Editing a helical minibinder against TusC

The starting design is a 73-residue minibinder with three helices, and it rests mainly its third helix against the target, the sulfurtransferase complex subunit TusC from Oceanospirillales.

Target sequence: MARSLCILTSKAPYGGLAAKEALDAALIGAAFDLQVSILFDGDGVYQLLGQQNPAALGQKTFSAPLPALELYGIERLLASRDALESRGITREQLCIEVELLSSEALAQHLNDTDIVLGF

Starting design: SEALREFFERALELLRRFGGFNEELERAMYRLYERFVEENGADDDDVEEFAEYFSRIKRIIEMLKRALEERRR

Predicted complex (target, then binder):
Amino acid sequence: MARSLCILTSKAPYGGLAAKEALDAALIGAAFDLQVSILFDGDGVYQLLGQQNPAALGQKTFSAPLPALELYGIERLLASRDALESRGITREQLCIEVELLSSEALAQHLNDTDIVLGF
Amino acid sequence: SEALREFFERALELLRRFGGFNEELERAMYRLYERFVEENGADDDDVEEFAEYFSRIKRIIEMLKRALEERRR
């Protein structure tokens, strides 16, 4: 029976290496044949805005584009509804399809997941 | 750099092919890096990025193995 892994990514894409590490961990988990989900919570929801301009600050993105995650075997892309709403982010602003989870559904998902790694 | 980005993408493909971190994957990743240097003439920044990337990959794999072991019955 395949084990499940949820990568909890809560940092903005321009705030350091955490966002890259979360995506690397998700891809490595998929390479281990785990059933991988990624949960964008907190400031991590800013990663879902496709018009980020990290190059203006000299930052570089060295990870797979978010739309390619399904091709690499990531099972589910999930986002905290409360995190989006508290930041004023609407569905129309997201660059990729994600399932929006209430706080209760988020807790249930984490409880149902075998392994949770936070970044 | 764009060449370094392609290197990282190829490194991820090796991880998927070998199904985890082991001596064969490690050797394959070092050979991939040696070819990158031969073809592109990597500078000091590229060498440091490779070392950091390699360390990150090893650390993540160890975290996953440990978490899987803790979940065994």
């Amino acid at each position: 029976m395949a084990r499940s892994l949820c990568i909890l990514t809560s940092k903005a894409p321009y705030g350091g290496l955490a966002a890259k590490e979360a995506l690397d961990a998700a891809l490595i988990g998929a390479a281990f044949d785990l059933q991988v989900s990624i949960l964008f919570d907190g400031d991590g929801v800013y990663q879902l805005l496709g018009q980020q301009n990290p190059a203006a600050l000299g930052q570089k993105t060295f990870s797979a584009p978010l739309p390619a995650l399904e091709l690499y075997g990531i099972e589910r892309l999930l986002a905290s509804r409360d995190a989006l709403e508290s930041r004023g982010i609407t569905r129309e602003q997201l660059c990729i399809e994600v399932e929006l989870l209430s706080s209760e559904a988020l807790a249930q998902h984490l409880n149902d997941t075998d392994i949770v790694l936070g970044f | 750099s764009e060449a370094l980005r392609e290197f990282f993408e190829r490194a991820l493909e090796l991880l998927r092919r070998f199904g985890g971190f082991n001596e064969e994957l490690e050797r394959a990743m070092y050979r991939l890096y040696e070819r990158f240097v031969e073809e592109n003439g990597a500078d000091d920044d590229d060498v440091e990025e490779f070392a950091e990337y390699f360390s990150r990959i090893k650390r993540i794999i160890e975290m996953l193995k440990r978490a899987l072991e803790e979940r065994r019955r």

On that third helix, binder I57, I60, I61 and L64 cover a largely nonpolar stretch of target helix that includes A25, I28 and F32. Binder M63, L64, A67 and L68 reach the target's strands, while R56 forms a salt bridge with target D24. From the first helix, binder L12 touches target L27, and R16 meets target A31 and Y72.

All structures and binding outcomes here are computed predictions, not measurements. Each trial edits the running best, which at first is the starting design.

In the first trial, binder L12 lies against target L27, Y53 grazes target D24, and I57 sits on target I28. How does a variant with L12K, Y53I and I57L compare with the running best? Its predicted affinity falls short, and it has no reliable docked position. Putting a charged lysine against a leucine may be costly, but the three edits cannot be separated.

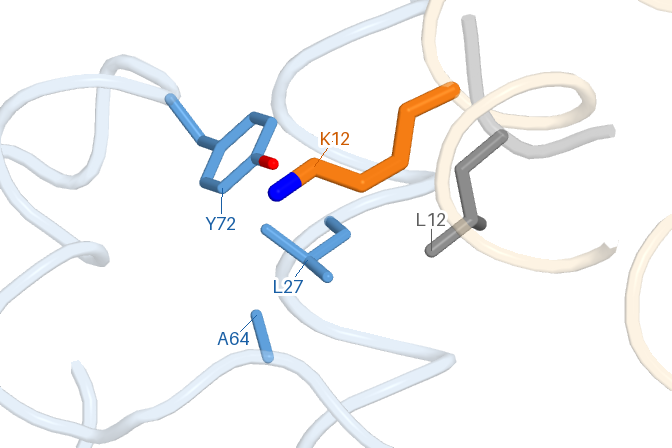
L12K near target L27, A64 and Y72, with the variant laid onto the earlier pose, the old side chain in gray, the new one in orange and target residues in blue. Dashes in these pictures mark polar contacts in a single prediction; the discussion ignores those that don't recur across predictions.

Binder L64 nestles among target L5, I28, F32 and L117. Would L64S strengthen or weaken the binder's hold on the target? It weakens it, according to the prediction, which no longer places the binder with confidence. Serine is small and polar, so it probably leaves this greasy pocket unfilled.

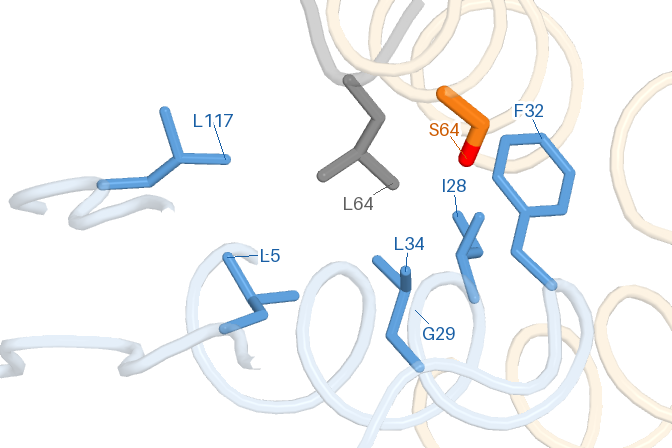
L64S among target L5, I28, F32 and L117, with the variant laid onto the earlier pose.

Binder F8 brushes target F62, I61 rests on target F32, and R71 hydrogen bonds to the backbone of target D114. Would F8M, I61S and R71A together loosen the grip? No, the predicted grip stays about the same, and the edits are left behind. M8 settles against target F62 and S63, while S61 and A71 make only glancing contact. Gains on the first helix may offset losses on the third.

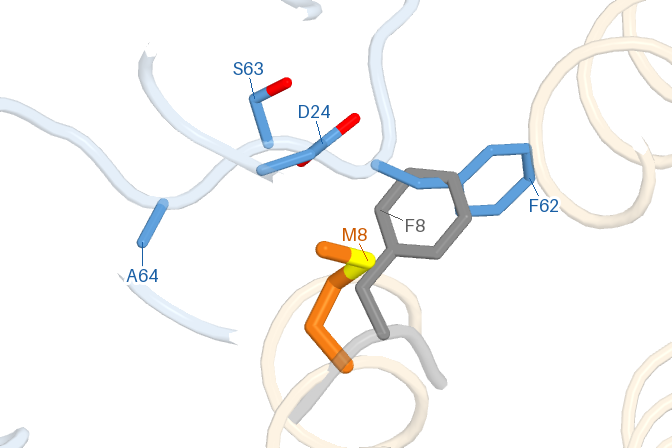
F8M beside target F62, S63 and A64, with the old binder laid onto the new pose.

Does L64M, replacing the leucine that contacts target L5, I28, F32 and L117, improve binding? No, predicted binding is neither better nor worse, so leucine stays. The methionine keeps target L5, F32 and L117 and trades I28 for A25 and G29. The pose shifts, and binder R56 switches its salt bridge from target D24 to E21. The pocket seems to accept another sizeable nonpolar side chain.

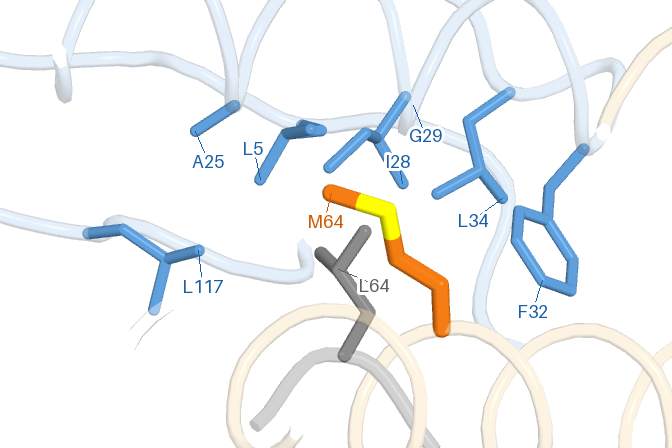
L64M among target L5, A25, I28, G29, F32 and L117.

Binder F8 skims target F62, I60 covers target D24, A25 and I28, and L68 lies on target R3 and I115. Is a variant with F8L, I60M and L68S worth making for tighter binding? No, it is predicted to bind worse, and its placement becomes uncertain. Reshaping position 60 or losing the nonpolar side chain at 68 could each disturb the third helix's fit.

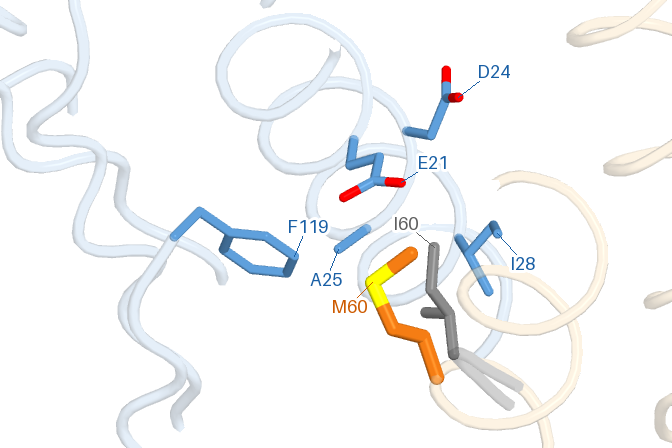
I60M near target D24, A25, I28 and F119.

Binder R71 leans on target D114 and hydrogen bonds to its backbone. How does R71L compare with the running best? It outperforms it in predicted affinity and becomes the new running best. The leucine gives up the hydrogen bond but fits against target R3, D114 and I115. It probably extends the nonpolar contact with the strand while removing a positive charge near target R3. Elsewhere, binder F7 gains contact with target F62, and E9 hydrogen bonds to target Y72.

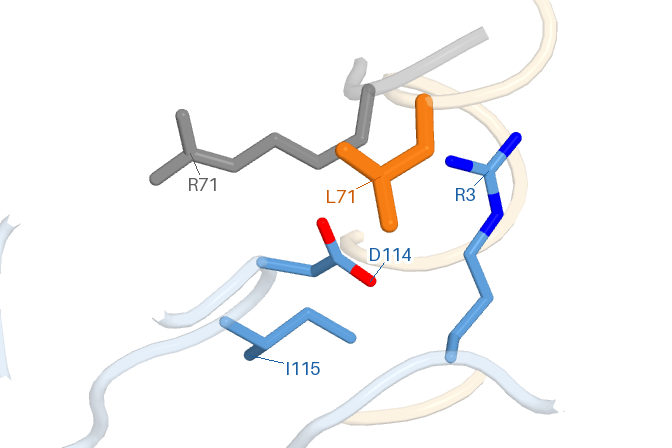
R71L beside target R3, D114 and I115.

Binder R59 now forms a salt bridge with target E21, and L71 sits against target R3, D114 and I115. Would R59V with L71N help or hurt? The pair hurts predicted binding and is dropped. V59 has no lasting contact, while N71 hydrogen bonds to target R3 and the backbone of D114. These bonds apparently do not repay the loss of the salt bridge and the leucine, though either edit could be responsible.

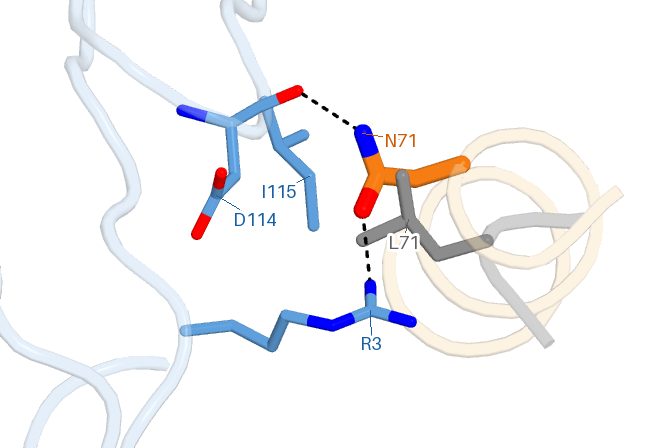
L71N beside target R3, D114 and I115.

Binder I57 rests on target I28. Would I57V, one carbon smaller, lose grip on the target? No, the predicted grip tightens, and this becomes the running best. Valine still touches I28, and binder Y53 now presses against target D24. The shorter side chain may let the helix seat more comfortably.

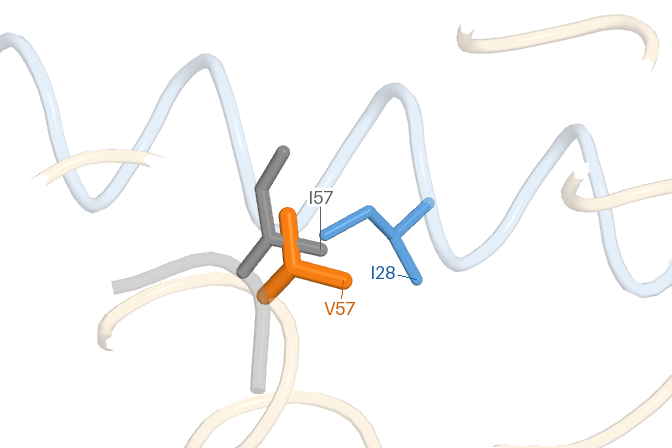
I57V against target I28.

In this design, binder R16 lies against target A31. Is R16L an improvement? No, it is a large predicted regression. The leucine touches target A31 and Y72, but binder E9 loses its hydrogen bond to Y72 and Y53 loses contact with target D24. The local contacts hardly explain so big a drop. Perhaps this edge of the site, near target D33, favors a long, positively charged side chain.

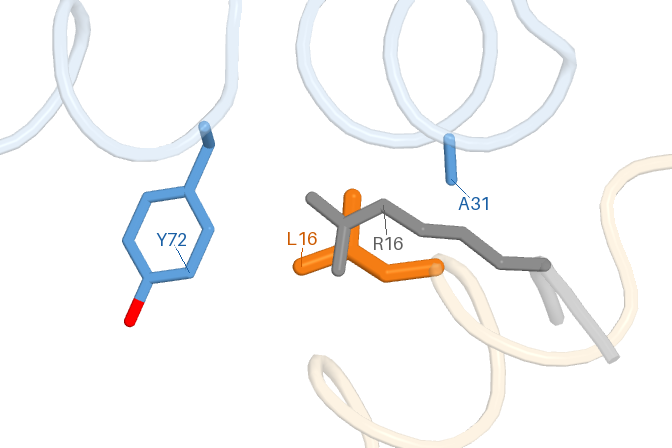
R16L near target A31 and Y72.

Binder E23 and L25 on the second helix, and F54 on the third, make no consistent contact with the target. Is a variant with E23P, L25Y and F54L worth making? Likely yes, since predicted binding improves, and all three edits carry forward. The new residues also stay off the target, but binder L15 now meets target I28 and F32, and the backbone of binder R5 hydrogen bonds to target Y72. The effect is presumably indirect, through the way the binder's helices fit together, and no single edit can be credited.

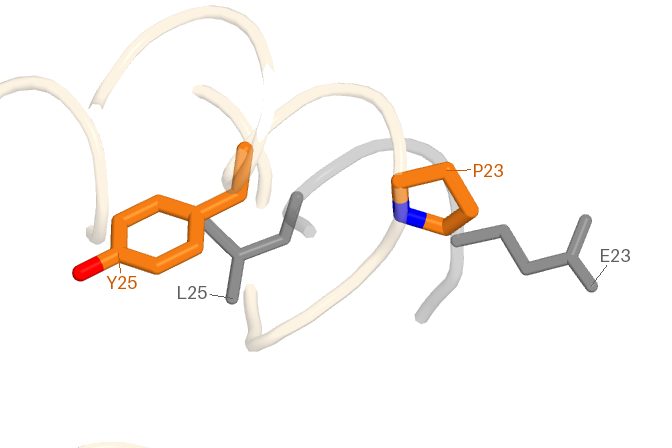
E23P and L25Y, with no target residue close enough to be drawn.

Binder L64 currently contacts target L5 and I28. How does L64I compare with the running best? It matches it closely in predicted affinity and is not kept. Isoleucine only lightly touches the pocket lining, including target L5, I28 and L117. Taken with methionine and serine, this suggests that nonpolar bulk matters more here than exact shape.

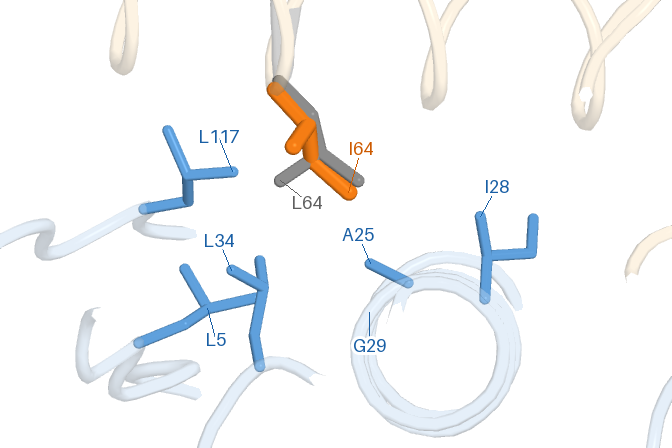
L64I among target L5, A25, I28, L34 and L117.

Binder E9 lies along target Y72, and L68 touches target R3 and I115. Would E9L with L68M raise or lower the affinity? Neither, in the prediction, so the running best stands. L9 still meets Y72, and M68 keeps I115 while losing R3. The main contacts survive, which may be why little changes.

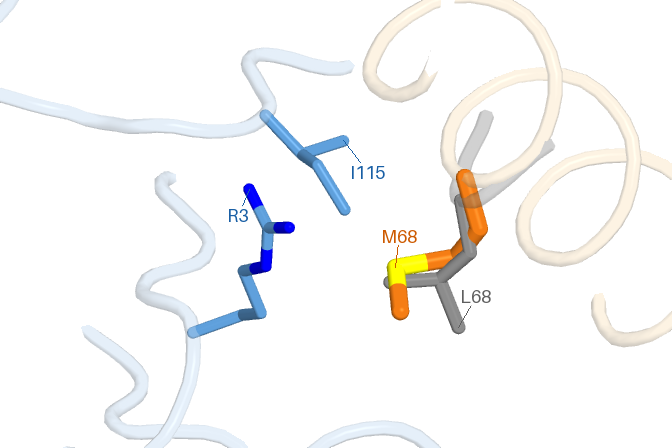
L68M near target R3 and I115.

Binder R5 hydrogen bonds through its backbone to target Y72, and F8 covers target F62, S63 and A64. Binder R56 forms a salt bridge with target D24 and bonds to the backbone of target F62. Would R5S, F8M and R56S loosen the grip? No, the modelled grip tightens, and the trio joins the running best. S5 just reaches target P65, M8 lies on target F62 and S63, and S56 hydrogen bonds to target E21. The salt bridge to D24 thus looks dispensable. F8M also appeared in an earlier combination that changed little, so its own share is unclear.

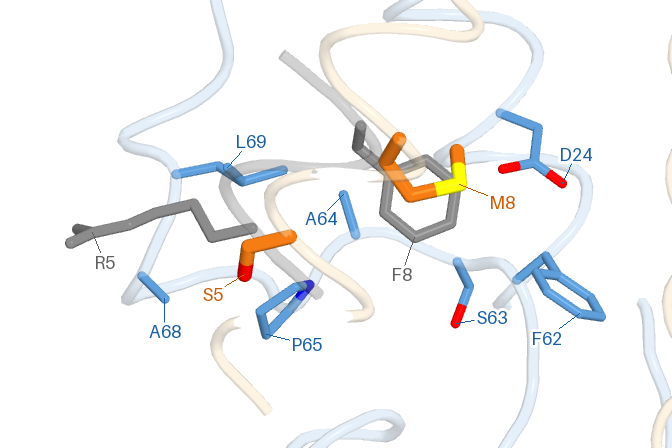
F8M and R5S near target F62, S63, A64 and P65.

Binder L15 touches target I28 and F32, and I60 sits over target D24, A25 and I28. Do L15H and I60L improve binding? No, the predicted regression is large. H15 makes only faint contact with target I28, A31 and F32, while L60 keeps the old partners and adds target F119. A polar histidine may be unwelcome beside this nonpolar patch, or leucine may fit position 60 poorly despite its contacts.

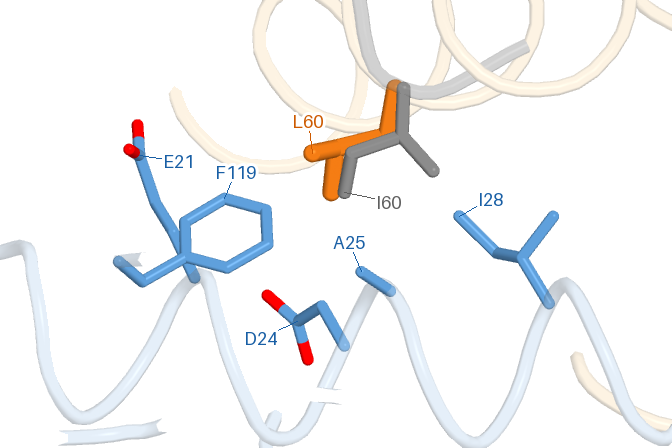
I60L near target D24, A25, I28 and F119.

Binder R16 now touches target A31, hydrogen bonds to its backbone and forms a salt bridge with target D33, while Y53 rests on target D24. Is a variant with R16Y and Y53F worth making? No, it is expected to bind far worse. Y16 turns to target A30 and the backbone of Y72, and F53 only grazes target K20 and D24. Binder Y33 and F36 also lose target F62. Given the R16L result, removing the arginine is a likely cause, though the missing hydroxyl at 53 may contribute.

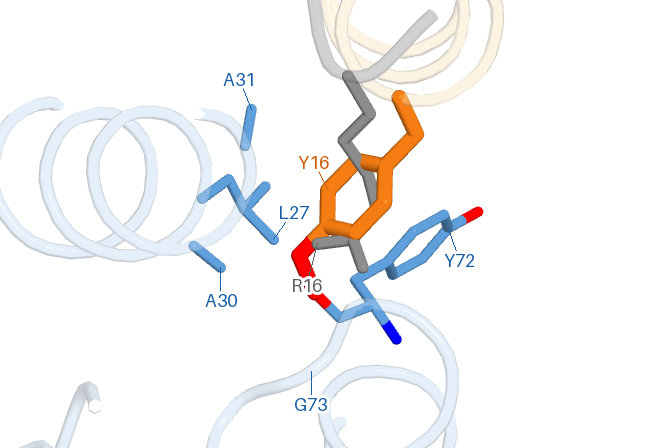
R16Y near target A30, A31 and Y72, with the old binder laid onto the new pose.

Binder L15 meets target I28 and F32, R59 pairs with target E21, and I60 covers target D24, A25 and I28. How does a variant with L15W, R59N and I60Y compare with the running best? Its predicted affinity falls far short, and no dependable bound arrangement emerges. The large rings may crowd the target helix, and asparagine cannot form the salt bridge.

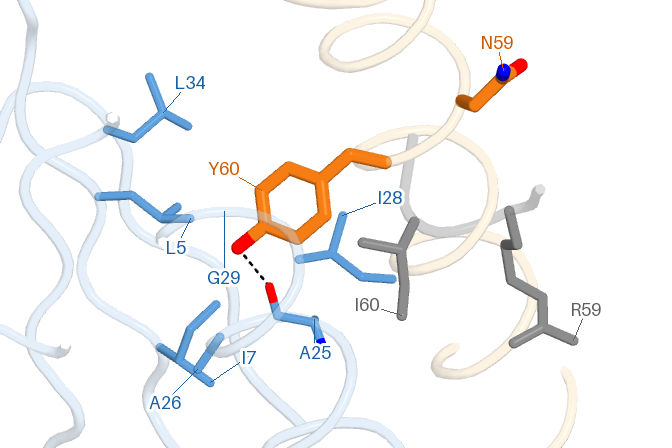
I60Y and R59N, with target L5, A25, I28 and G29 among the residues drawn.

Binder L15 still lies against target I28 and F32, while N22, in a loop, has no regular target contact. Would L15A with N22S give a weaker binder or a stronger one? A stronger one, by prediction, and both edits are kept. A15 only brushes target F32, and S22 stays away from the target. Binder L64 regains F32, and binder L4 meets target A68. A small residue at 15 may leave room for closer seating, consistent with the poorer histidine and tryptophan variants, but none of these edits was tested alone.

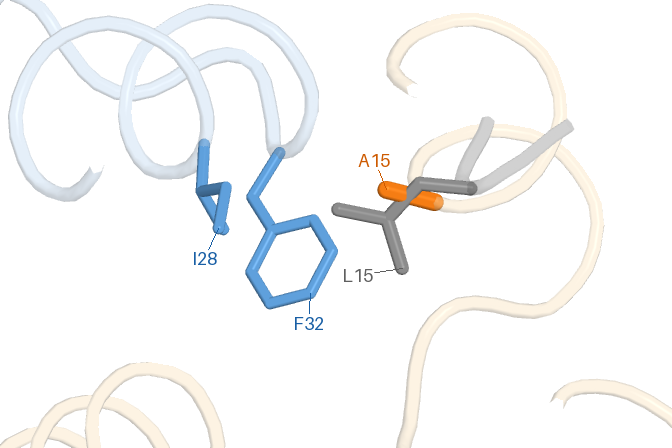
L15A near target I28 and F32.

That variant is the best overall, with a confidently modelled interface and far better predicted binding than the start. It carries R5S, F8M, L15A, N22S, E23P, L25Y, F54L, R56S, I57V and R71L.

Final design: SEALSEFMERALELARRFGGFSPEYERAMYRLYERFVEENGADDDDVEEFAEYLSSVKRIIEMLKRALEELRR

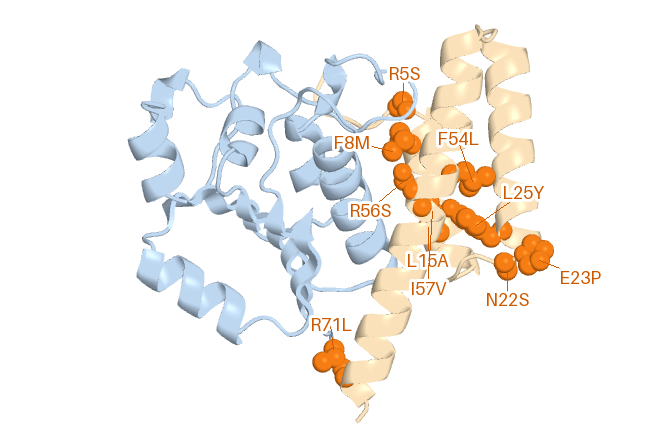
The final complex, with the target in pale blue, the binder in pale orange and the side chains that differ from the start as orange spheres.

For this target, the predictions favor a nonpolar third helix laid across target A25, I28 and F32 and onto the strands. Binder position 64 needs hydrophobic bulk, with leucine, methionine and isoleucine comparable and serine poorer. Valine is preferred to isoleucine at 57, and leucine to arginine at 71, beside target R3 and I115. Isoleucine is the safe choice at 60, since every variant replacing it is predicted to bind worse, though always alongside other edits. In the final model, binder F7, M8, Y33, F36, F50 and Y53 also gather around target F62, a largely aromatic cluster that the trials never test in isolation.

Around these patches, the predictions favor keeping binder R16 near target A31 and D33 and, less certainly, R59 opposite target E21, while a small serine serves at 56. The changes to avoid are removing R16, putting a small polar residue at 64 and, on the evidence of combined edits, placing bulky rings at 15 or 60.